Interviewer: The target is the regulatory protein RecX from Actinomycetaceae, possibly just one domain of it: MAPHQDQDGAPGAPERTGQGEARERRPSPAERARLMRERNAALEGPRAVEAAREVALRQLDTRARSRRELLDAIASRGFDDGVGQEVVSRLEAVGLVDDRAFARALVRERFAARGRTGPALVAELRRKGLDGDSIDEAMSSISGDDEYDRARRLVEGRAPSVRGVPRRAAYRRLAGMLARKGYGPDVSDRAVREALDALGSADGEEEHWQDGEAGWGA

The starting minibinder is: MSARDAAIAELAEIYRYFYPRFRRRRRRRRRDGPDGFPPTGPDDRRRFRLFQIVRAALERALS

The predicted pose of the binder on its target:
């Protein structure tokens, strides 16, 4: 009965002993997300635009975003699609959203920092919602010489892990690594063969001598 | 309203978002979240770059 509300202290006293009860009083992360989506879905007009702008600006505060990423972030919070389109269009008009610049920056970072290229990188760009023209333009900044040089550095960084490995097995491991990063077969073959040749020349010195290999016979 | 005026208004709202210290002293009792301090995370350089971008865009819109 509602008169039990005068006992606000009594119900609270037993709750002090139950940690599970305290956790159950707070809404779960999923429940909070649902309540937020319901609130946002009820917003209309300028208030909806204002709230959705804050979502987009929070995303941009952490890193550059594509149009698709921002639209998805806004939609996931329950805003009408028209609201999301309006917000993103306004941000694009003032230069805070720029898919061509986003594509160029992403390609530069993935290639320079991680050595990713080719179809693996193109697939990532497509998942960001970038159109074919933006992808082609951004990928064109990587020349064939750039790819070869980068592949060589990747292989050189892995060279210690293949010391003492028979050449055929070392080739497969290094070429496989390059293939996973998106390097084509011609670039991969050239980079791996040249690195293994250089490693073989260094192995001719006595400090690389390993005549035992008895462990292999086990 | 002209396209230029609309762009200026949008940039002003973006600018206001990135300078919370201009707003926090007037609004510490608002619902700005439990830890409503301005974003002082480890990447203040990123926020400064966004401020530079917004300022440059505003200057282009006013020229």
């Amino acid at each position: 009965m509602a008169p039990h509300q005068d006992q606000d202290g009594a119900p609270g006293a037993p709750e002090r002993t139950g940690q599970g009860e305290a956790r159950e009083r707070r809404p779960s992360p999923a429940e909070r997300a649902r309540l937020m989506r319901e609130r946002n879905a009820a917003l209309e007009g300028p208030r909806a635009v204002e709230a959705a702008r804050e979502v987009a600006l929070r995303q941009l505060d952490t890193r550059a975003r594509s149009r698709r990423e921002l639209l998805d972030a806004i939609a996931s919070r329950g805003f009408d699609d028209g609201v999301g389109q309006e917000v993103v269009s306004r941000l694009e008009a003032v230069g805070l959203v720029d898919d061509r610049a986003f594509a160029r920056a992403l390609v530069r970072e993935r290639f320079a920092a991680r050595g990713r290229t080719g179809p693996a990188l193109v697939a990532e760009l497509r998942r960001k919602g970038l159109d074919g023209d933006s992808i082609d333009e951004a990928m064109s900044s990587i020349s064939g010489d750039d790819e070869y040089d980068r592949a060589r550095r990747l292989v050189e960084g892995r060279a210690p892990s293949v010391r003492g490995v028979p050449r055929r097995a070392a080739y497969r491991r290094l070429a496989g690594m390059l293939a996973r990063k998106g390097y084509g077969p011609d670039v991969s073959d050239r980079a791996v063969r040249e690195a293994l040749d250089a490693l073989g020349s260094a192995d001719g010195e006595e400090e690389h001598w390993q005549d035992g290999e008895a462990g292999w016979g086990a | 309203m002209s396209a230029r005026d609309a762009a200026i208004a949008e940039l002003a709202e973006i600018y206001r978002y990135f300078y919370p210290r201009f707003r926090r002293r007037r609004r510490r009792r608002r619902r700005d979240g439990p830890d409503g301090f301005p974003p002082t995370g480890p990447d203040d350089r990123r926020r400064f770059r966004l401020f530079q971008i917004v300022r440059a865009a505003l200057e282009r819109a006013l020229s």

Designer: Every structure and binding outcome here comes from computation rather than measurement.

Interviewer: The first step is I14W+R46Q, in the binder's first and second helices. Which way does affinity move?

Designer: The start has no reliable placement on the target, so neither old residue has known contacts. Predicted affinity drops. The variant also lacks a dependable pose, leaving the cause unclear.

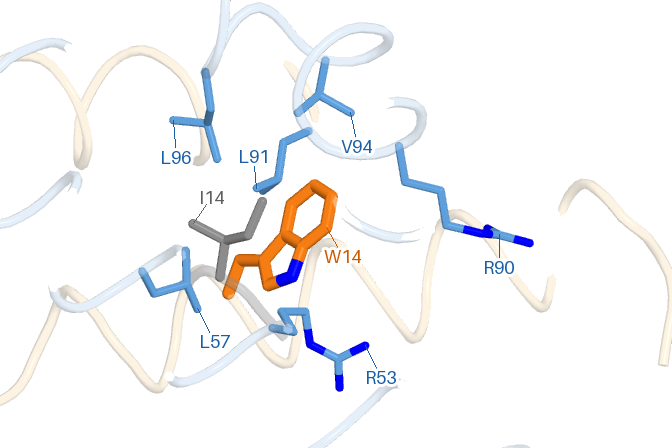
I14W, with the old side chain gray, the new one orange and target residues, including Arg53, Leu57 and Leu96, blue. Dashes in these pictures mark polar contacts in a single prediction; only those that persist from model to model count as bonds in the text.

Interviewer: Does F18P+P39A, in the first helix and the loop, improve binding?

Designer: No, it is predicted to be worse, with no trustworthy contacts before or after. Proline may disturb the helix, though the swaps can't be separated.

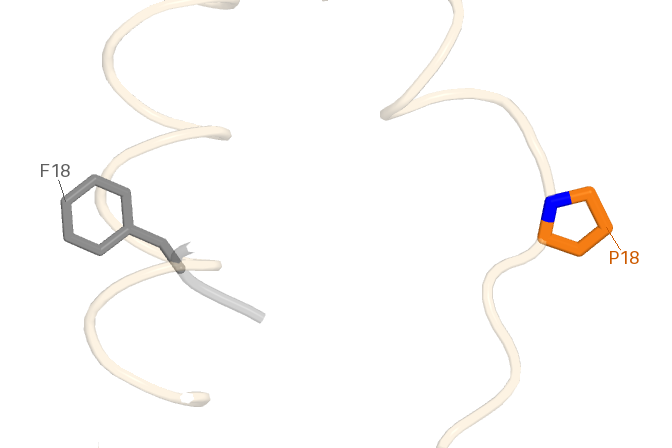
F18P, with the old binder overlaid on the new pose and no target residue nearby.

Interviewer: What does L11R+Y17L, both in the first helix, do to affinity?

Designer: It lowers it in the model. Neither version docks convincingly, so contacts offer no explanation.

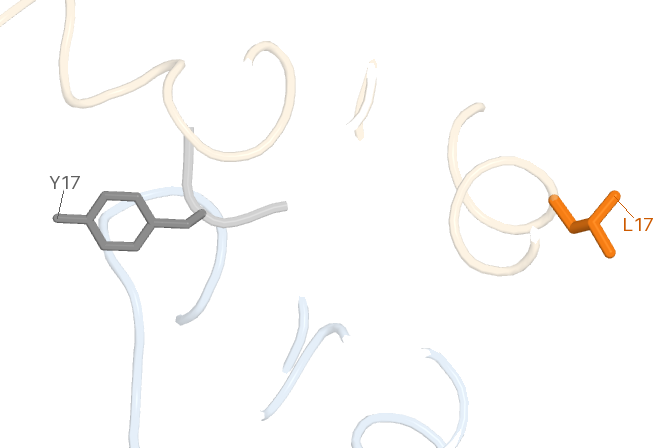
Y17L, with the old binder superimposed on the new pose and no target residue in range.

Interviewer: Which direction for E10H+L50K, one swap in each helix?

Designer: Downward, by prediction. Again neither version has a settled pose to interpret, and the start remains the template, the best design so far.

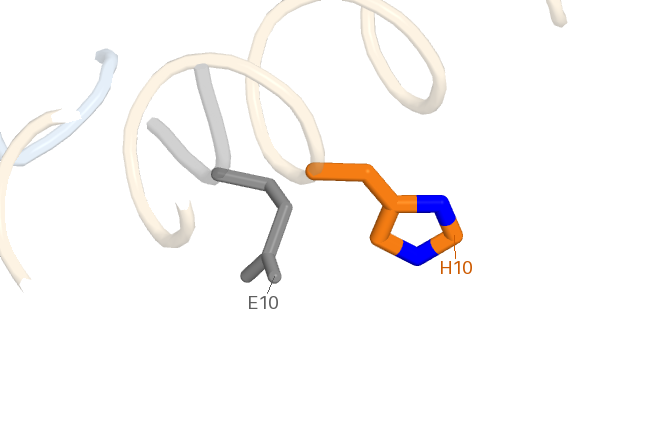
E10H, with the old binder laid over the new pose and no target residue close by.

Interviewer: Is binding better with E10D+Y19K, in the first helix and the loop?

Designer: Yes, it is predicted to be better, and this becomes the template. A credible pose appears, with binder Asp10 forming salt bridges to target Arg53 and Arg90, a natural match for an acid. Binder Lys19 makes no consistent contact, but I can't assign credit to either swap alone.

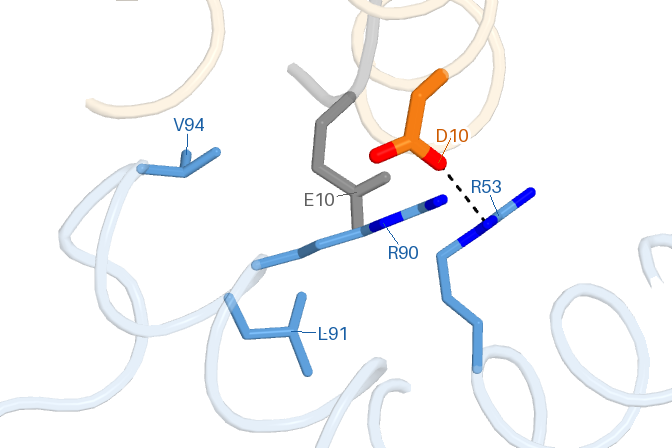
E10D beside target Arg53, Arg90, Leu91 and Val94.

Interviewer: Binder Tyr17 rests against target Leu57 and Arg58, and binder Leu50 against target Leu96. What does Y17M+L50Y do?

Designer: It sharply lowers predicted affinity, and the pose becomes unreliable. Tyrosine may be too bulky for the leucine's place, or methionine may poorly replace a ring.

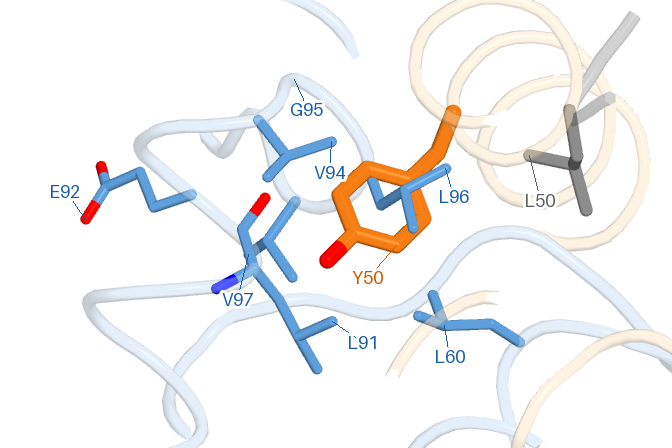
L50Y overlaid on the earlier pose, near target Leu60, Val94 and Leu96.

Interviewer: Which way with Y17H alone, replacing that same tyrosine?

Designer: Upward; affinity likely rises, and we keep it. Binder His17 still lies against target Leu57, and now touches and hydrogen-bonds to target Asp61. The smaller ring probably suits a spot offering both a greasy surface and a polar partner. Meanwhile, binder Glu13 trades its salt bridge with target Arg53 for packing.

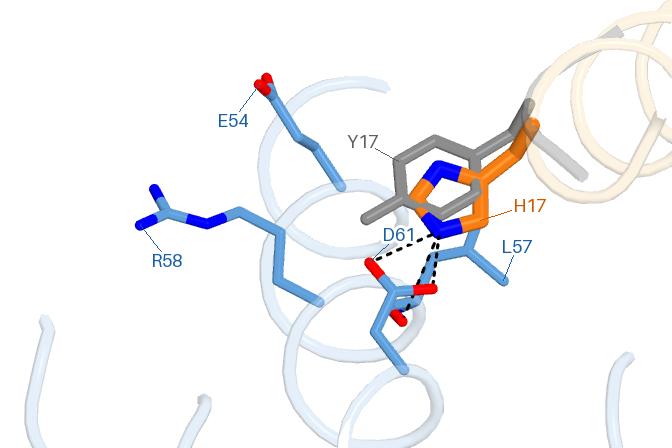
Y17H among target Glu54, Leu57, Arg58 and Asp61.

Interviewer: Binder Asp10 pairs with target Arg53 and Arg90, while binder Ala57, in the second helix, grazes target Val94. Does D10H+A57I bind better?

Designer: No, the prediction is far worse, with no dependable pose. Removing the acid beside two arginines is a plausible cause, although isoleucine could also crowd the interface.

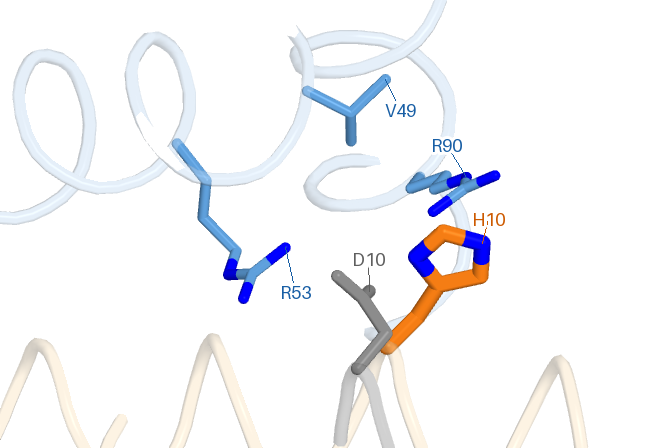
D10H overlaid on the earlier pose, by target Val49, Arg53 and Arg90.

Interviewer: What about A7R+D10E? It changes that aspartate and binder Ala7, a first-helix residue with no regular contact.

Designer: It raises predicted affinity and becomes the template. Binder Glu10, the original residue, keeps both salt bridges and packs against target Arg90 as well as Arg53, perhaps through its longer reach. Binder Glu13 regains its bridge to target Arg53. Binder Arg7 finds no stable partner, though its contribution isn't isolated. Since glutamate fits here, the earlier gain may have owed something to Y19K.

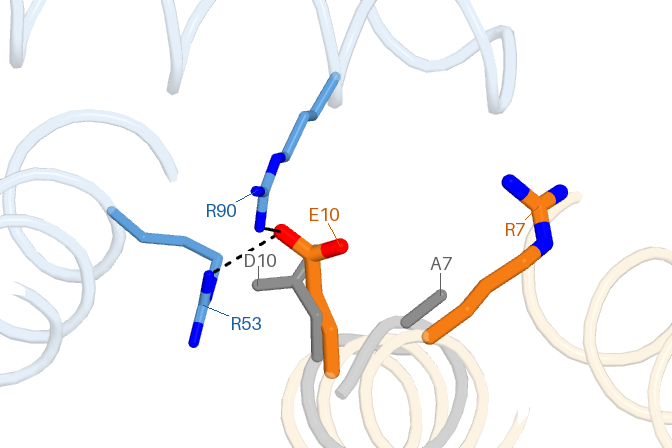
D10E and A7R with target Arg53 and Arg90.

Interviewer: That Glu13 also sits near the like charge of target Glu50. Binder Arg46 hydrogen-bonds to the backbone of target Leu60 and Asp61, and leans on target Arg63. Which way does E13Q+R46L go?

Designer: Upward in the model, so both carry forward. Binder Gln13 hydrogen-bonds to the target's Glu50 backbone and to Arg53, which it also packs against. Binder Leu46 retains only the contact with target Arg63. Binder Ile14 gains packing on target Leu96, and binder Asp43 a backbone hydrogen bond with target Asp61. Relief of repulsion at both swapped positions could explain the gain.

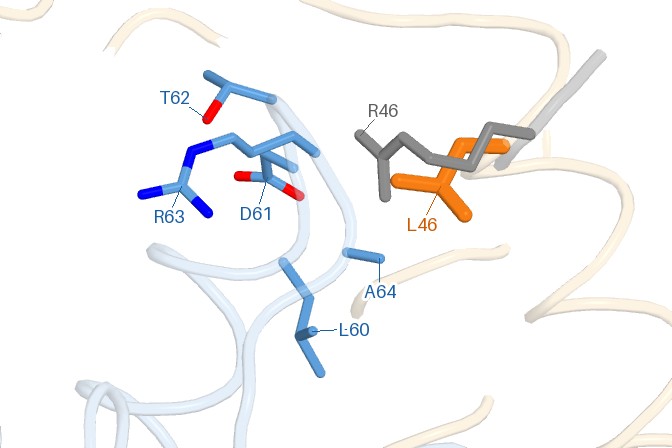
R46L near target Leu60, Asp61 and Arg63.

Interviewer: Does Q13K+D43W improve binding? It replaces that glutamine and the loop aspartate bonded to target Asp61.

Designer: No, predicted binding is much worse, and no convincing pose remains. Lysine might be repelled by target Arg53, while tryptophan might displace the loop.

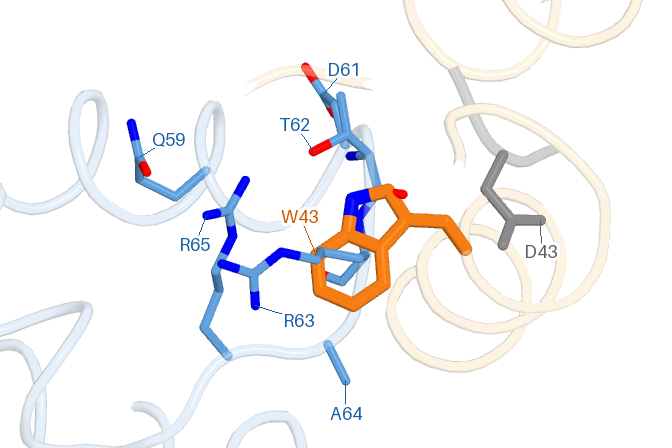
D43W overlaid on the earlier pose, near target Asp61, Thr62 and Arg63.

Interviewer: What does Q13W+D35E do? Besides the glutamine, it changes binder Asp35, a loop residue that brushes target Arg110.

Designer: It greatly lowers computed affinity and leaves the placement uncertain. Like lysine, tryptophan can't copy glutamine's ability to both donate and accept hydrogen bonds, which may matter, though each came with another swap.

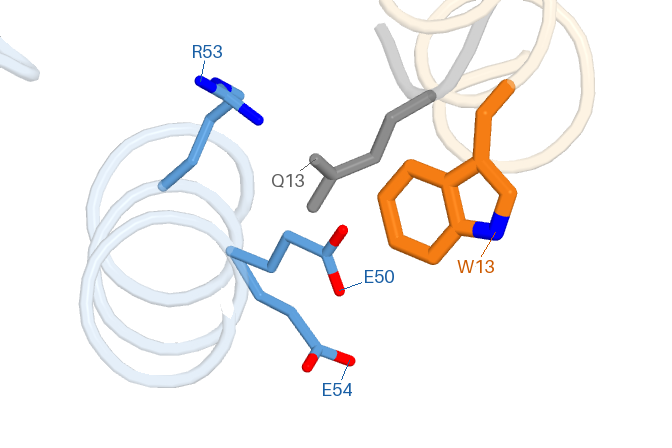
Q13W overlaid on the earlier pose, beside target Glu50, Arg53 and Glu54.

Interviewer: Binder Asp5 has no lasting contact, and binder Ile53 nestles against target Val94, Gly95 and Leu96. Which direction for D5E+I53L?

Designer: Steeply downward, by prediction. Binder Glu5 has no steady partner either, binder Leu53 only skims target Gly95, and binder Asp43 loses its backbone bond. Isoleucine's branching close to the backbone probably fits this patch better, though D5E may contribute.

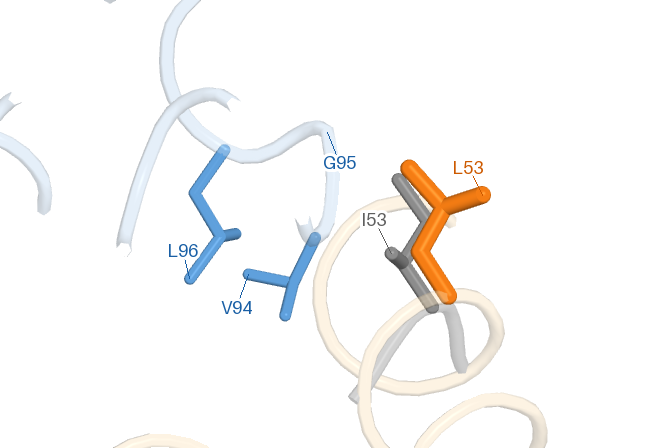
I53L against target Val94, Gly95 and Leu96.

Interviewer: Binder Pro20, in the loop, makes no regular target contact. Is P20N better?

Designer: No, it is predicted to be far worse. Asparagine finds no partner, but the bonds around target Asp61 rearrange. Binder Arg21 takes over the salt bridge from binder Arg47, which now bonds to the backbone, and binder Asp43 lets go. Proline's rigidity may keep the loop in shape.

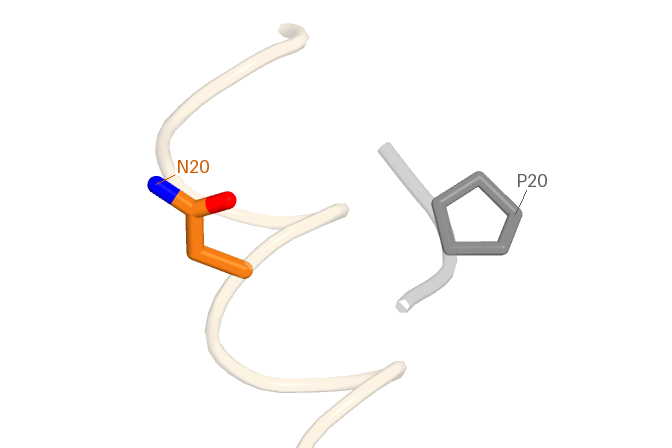
P20N, with the old binder overlaid on the new pose and no target residue within reach.

Interviewer: What does A9I+V54A do? Neither helix residue consistently touches the target.

Designer: It lowers expected affinity. The replacements make no steady contacts either. Binder Phe18 gains target Leu96, but binder Gln13 loses its bond to target Glu50 and its packing on target Arg53, and binder Asp43 loses its backbone bond. The helices may have shifted.

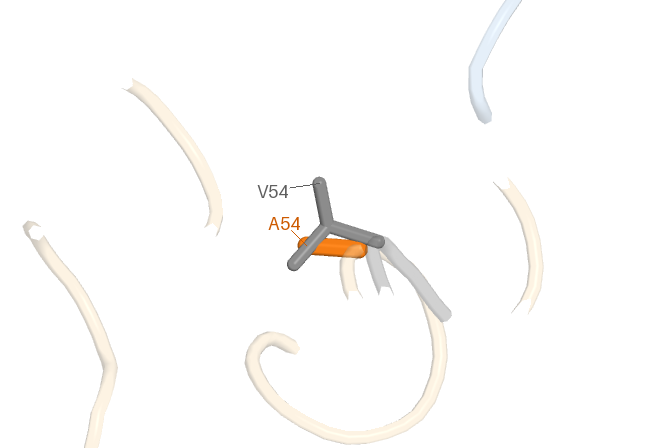
V54A, with no target residue close enough to show.

Interviewer: Binder Pro42, in the loop, just reaches target Asp61, and binder Leu50 packs against target Leu96. Which way with P42T+L50F?

Designer: Far downward in the model, with no reliable pose. Both aromatic replacements for Leu50 accompany large losses, suggesting limited room, but losing the proline could matter too.

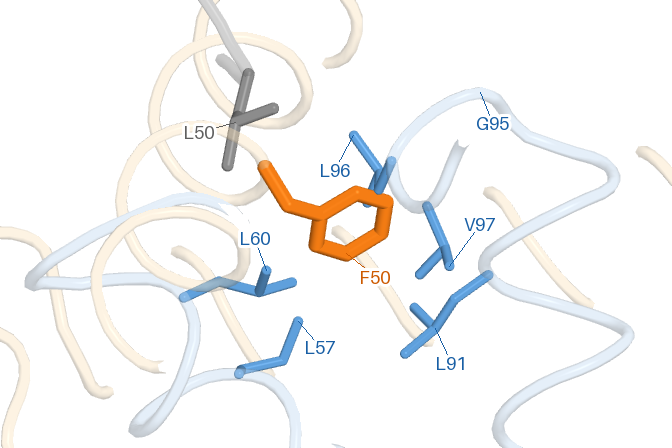
L50F overlaid on the earlier pose, among target Leu57, Leu60 and Leu96.

Interviewer: Which design is best overall?

Designer: The template carrying A7R+E13Q+Y17H+Y19K+R46L, which has a confidently modelled interface and is predicted to bind far better than the start: MSARDARIAELAQIYRHFKPRFRRRRRRRRRDGPDGFPPTGPDDRLRFRLFQIVRAALERALS

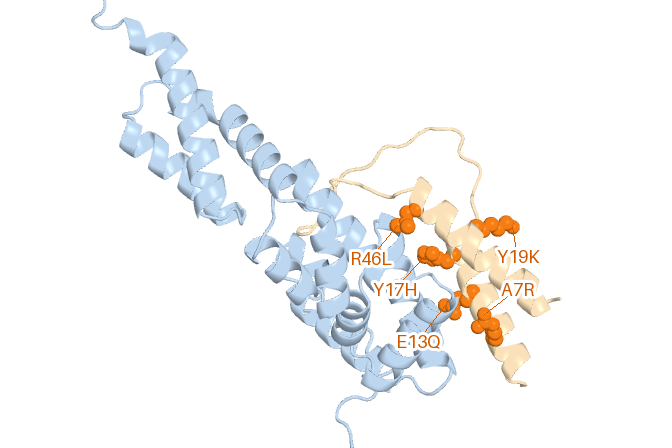
The final complex, with the target pale blue, the binder pale orange and side chains changed from the start as orange spheres.

Interviewer: So what does this target want from a binder?

Designer: The predictions favor an acid at binder position 10 for target Arg53 and Arg90, a neutral amide at 13 between target Glu50 and Arg53, and histidine at 17 for target Leu57 and Asp61. Binder Leu11, Ile14, Phe18, Leu50 and Ile53 supply hydrophobic cover across target Leu57, Val94 and Leu96. Binder Arg47 and the Asp43 backbone hold target Asp61, while binder Leu46 and Phe37 pack against target Arg63. That phenylalanine also reaches target Leu106 and Glu109, and the backbone of binder Gly36 bonds to target Arg114.

In the binder, the predictions argue against removing Pro20, even though it has no steady target contact. More tentatively, because these swaps came in pairs, they disfavor histidine at 10, lysine or tryptophan at 13, aromatic rings at 50 and leucine at 53.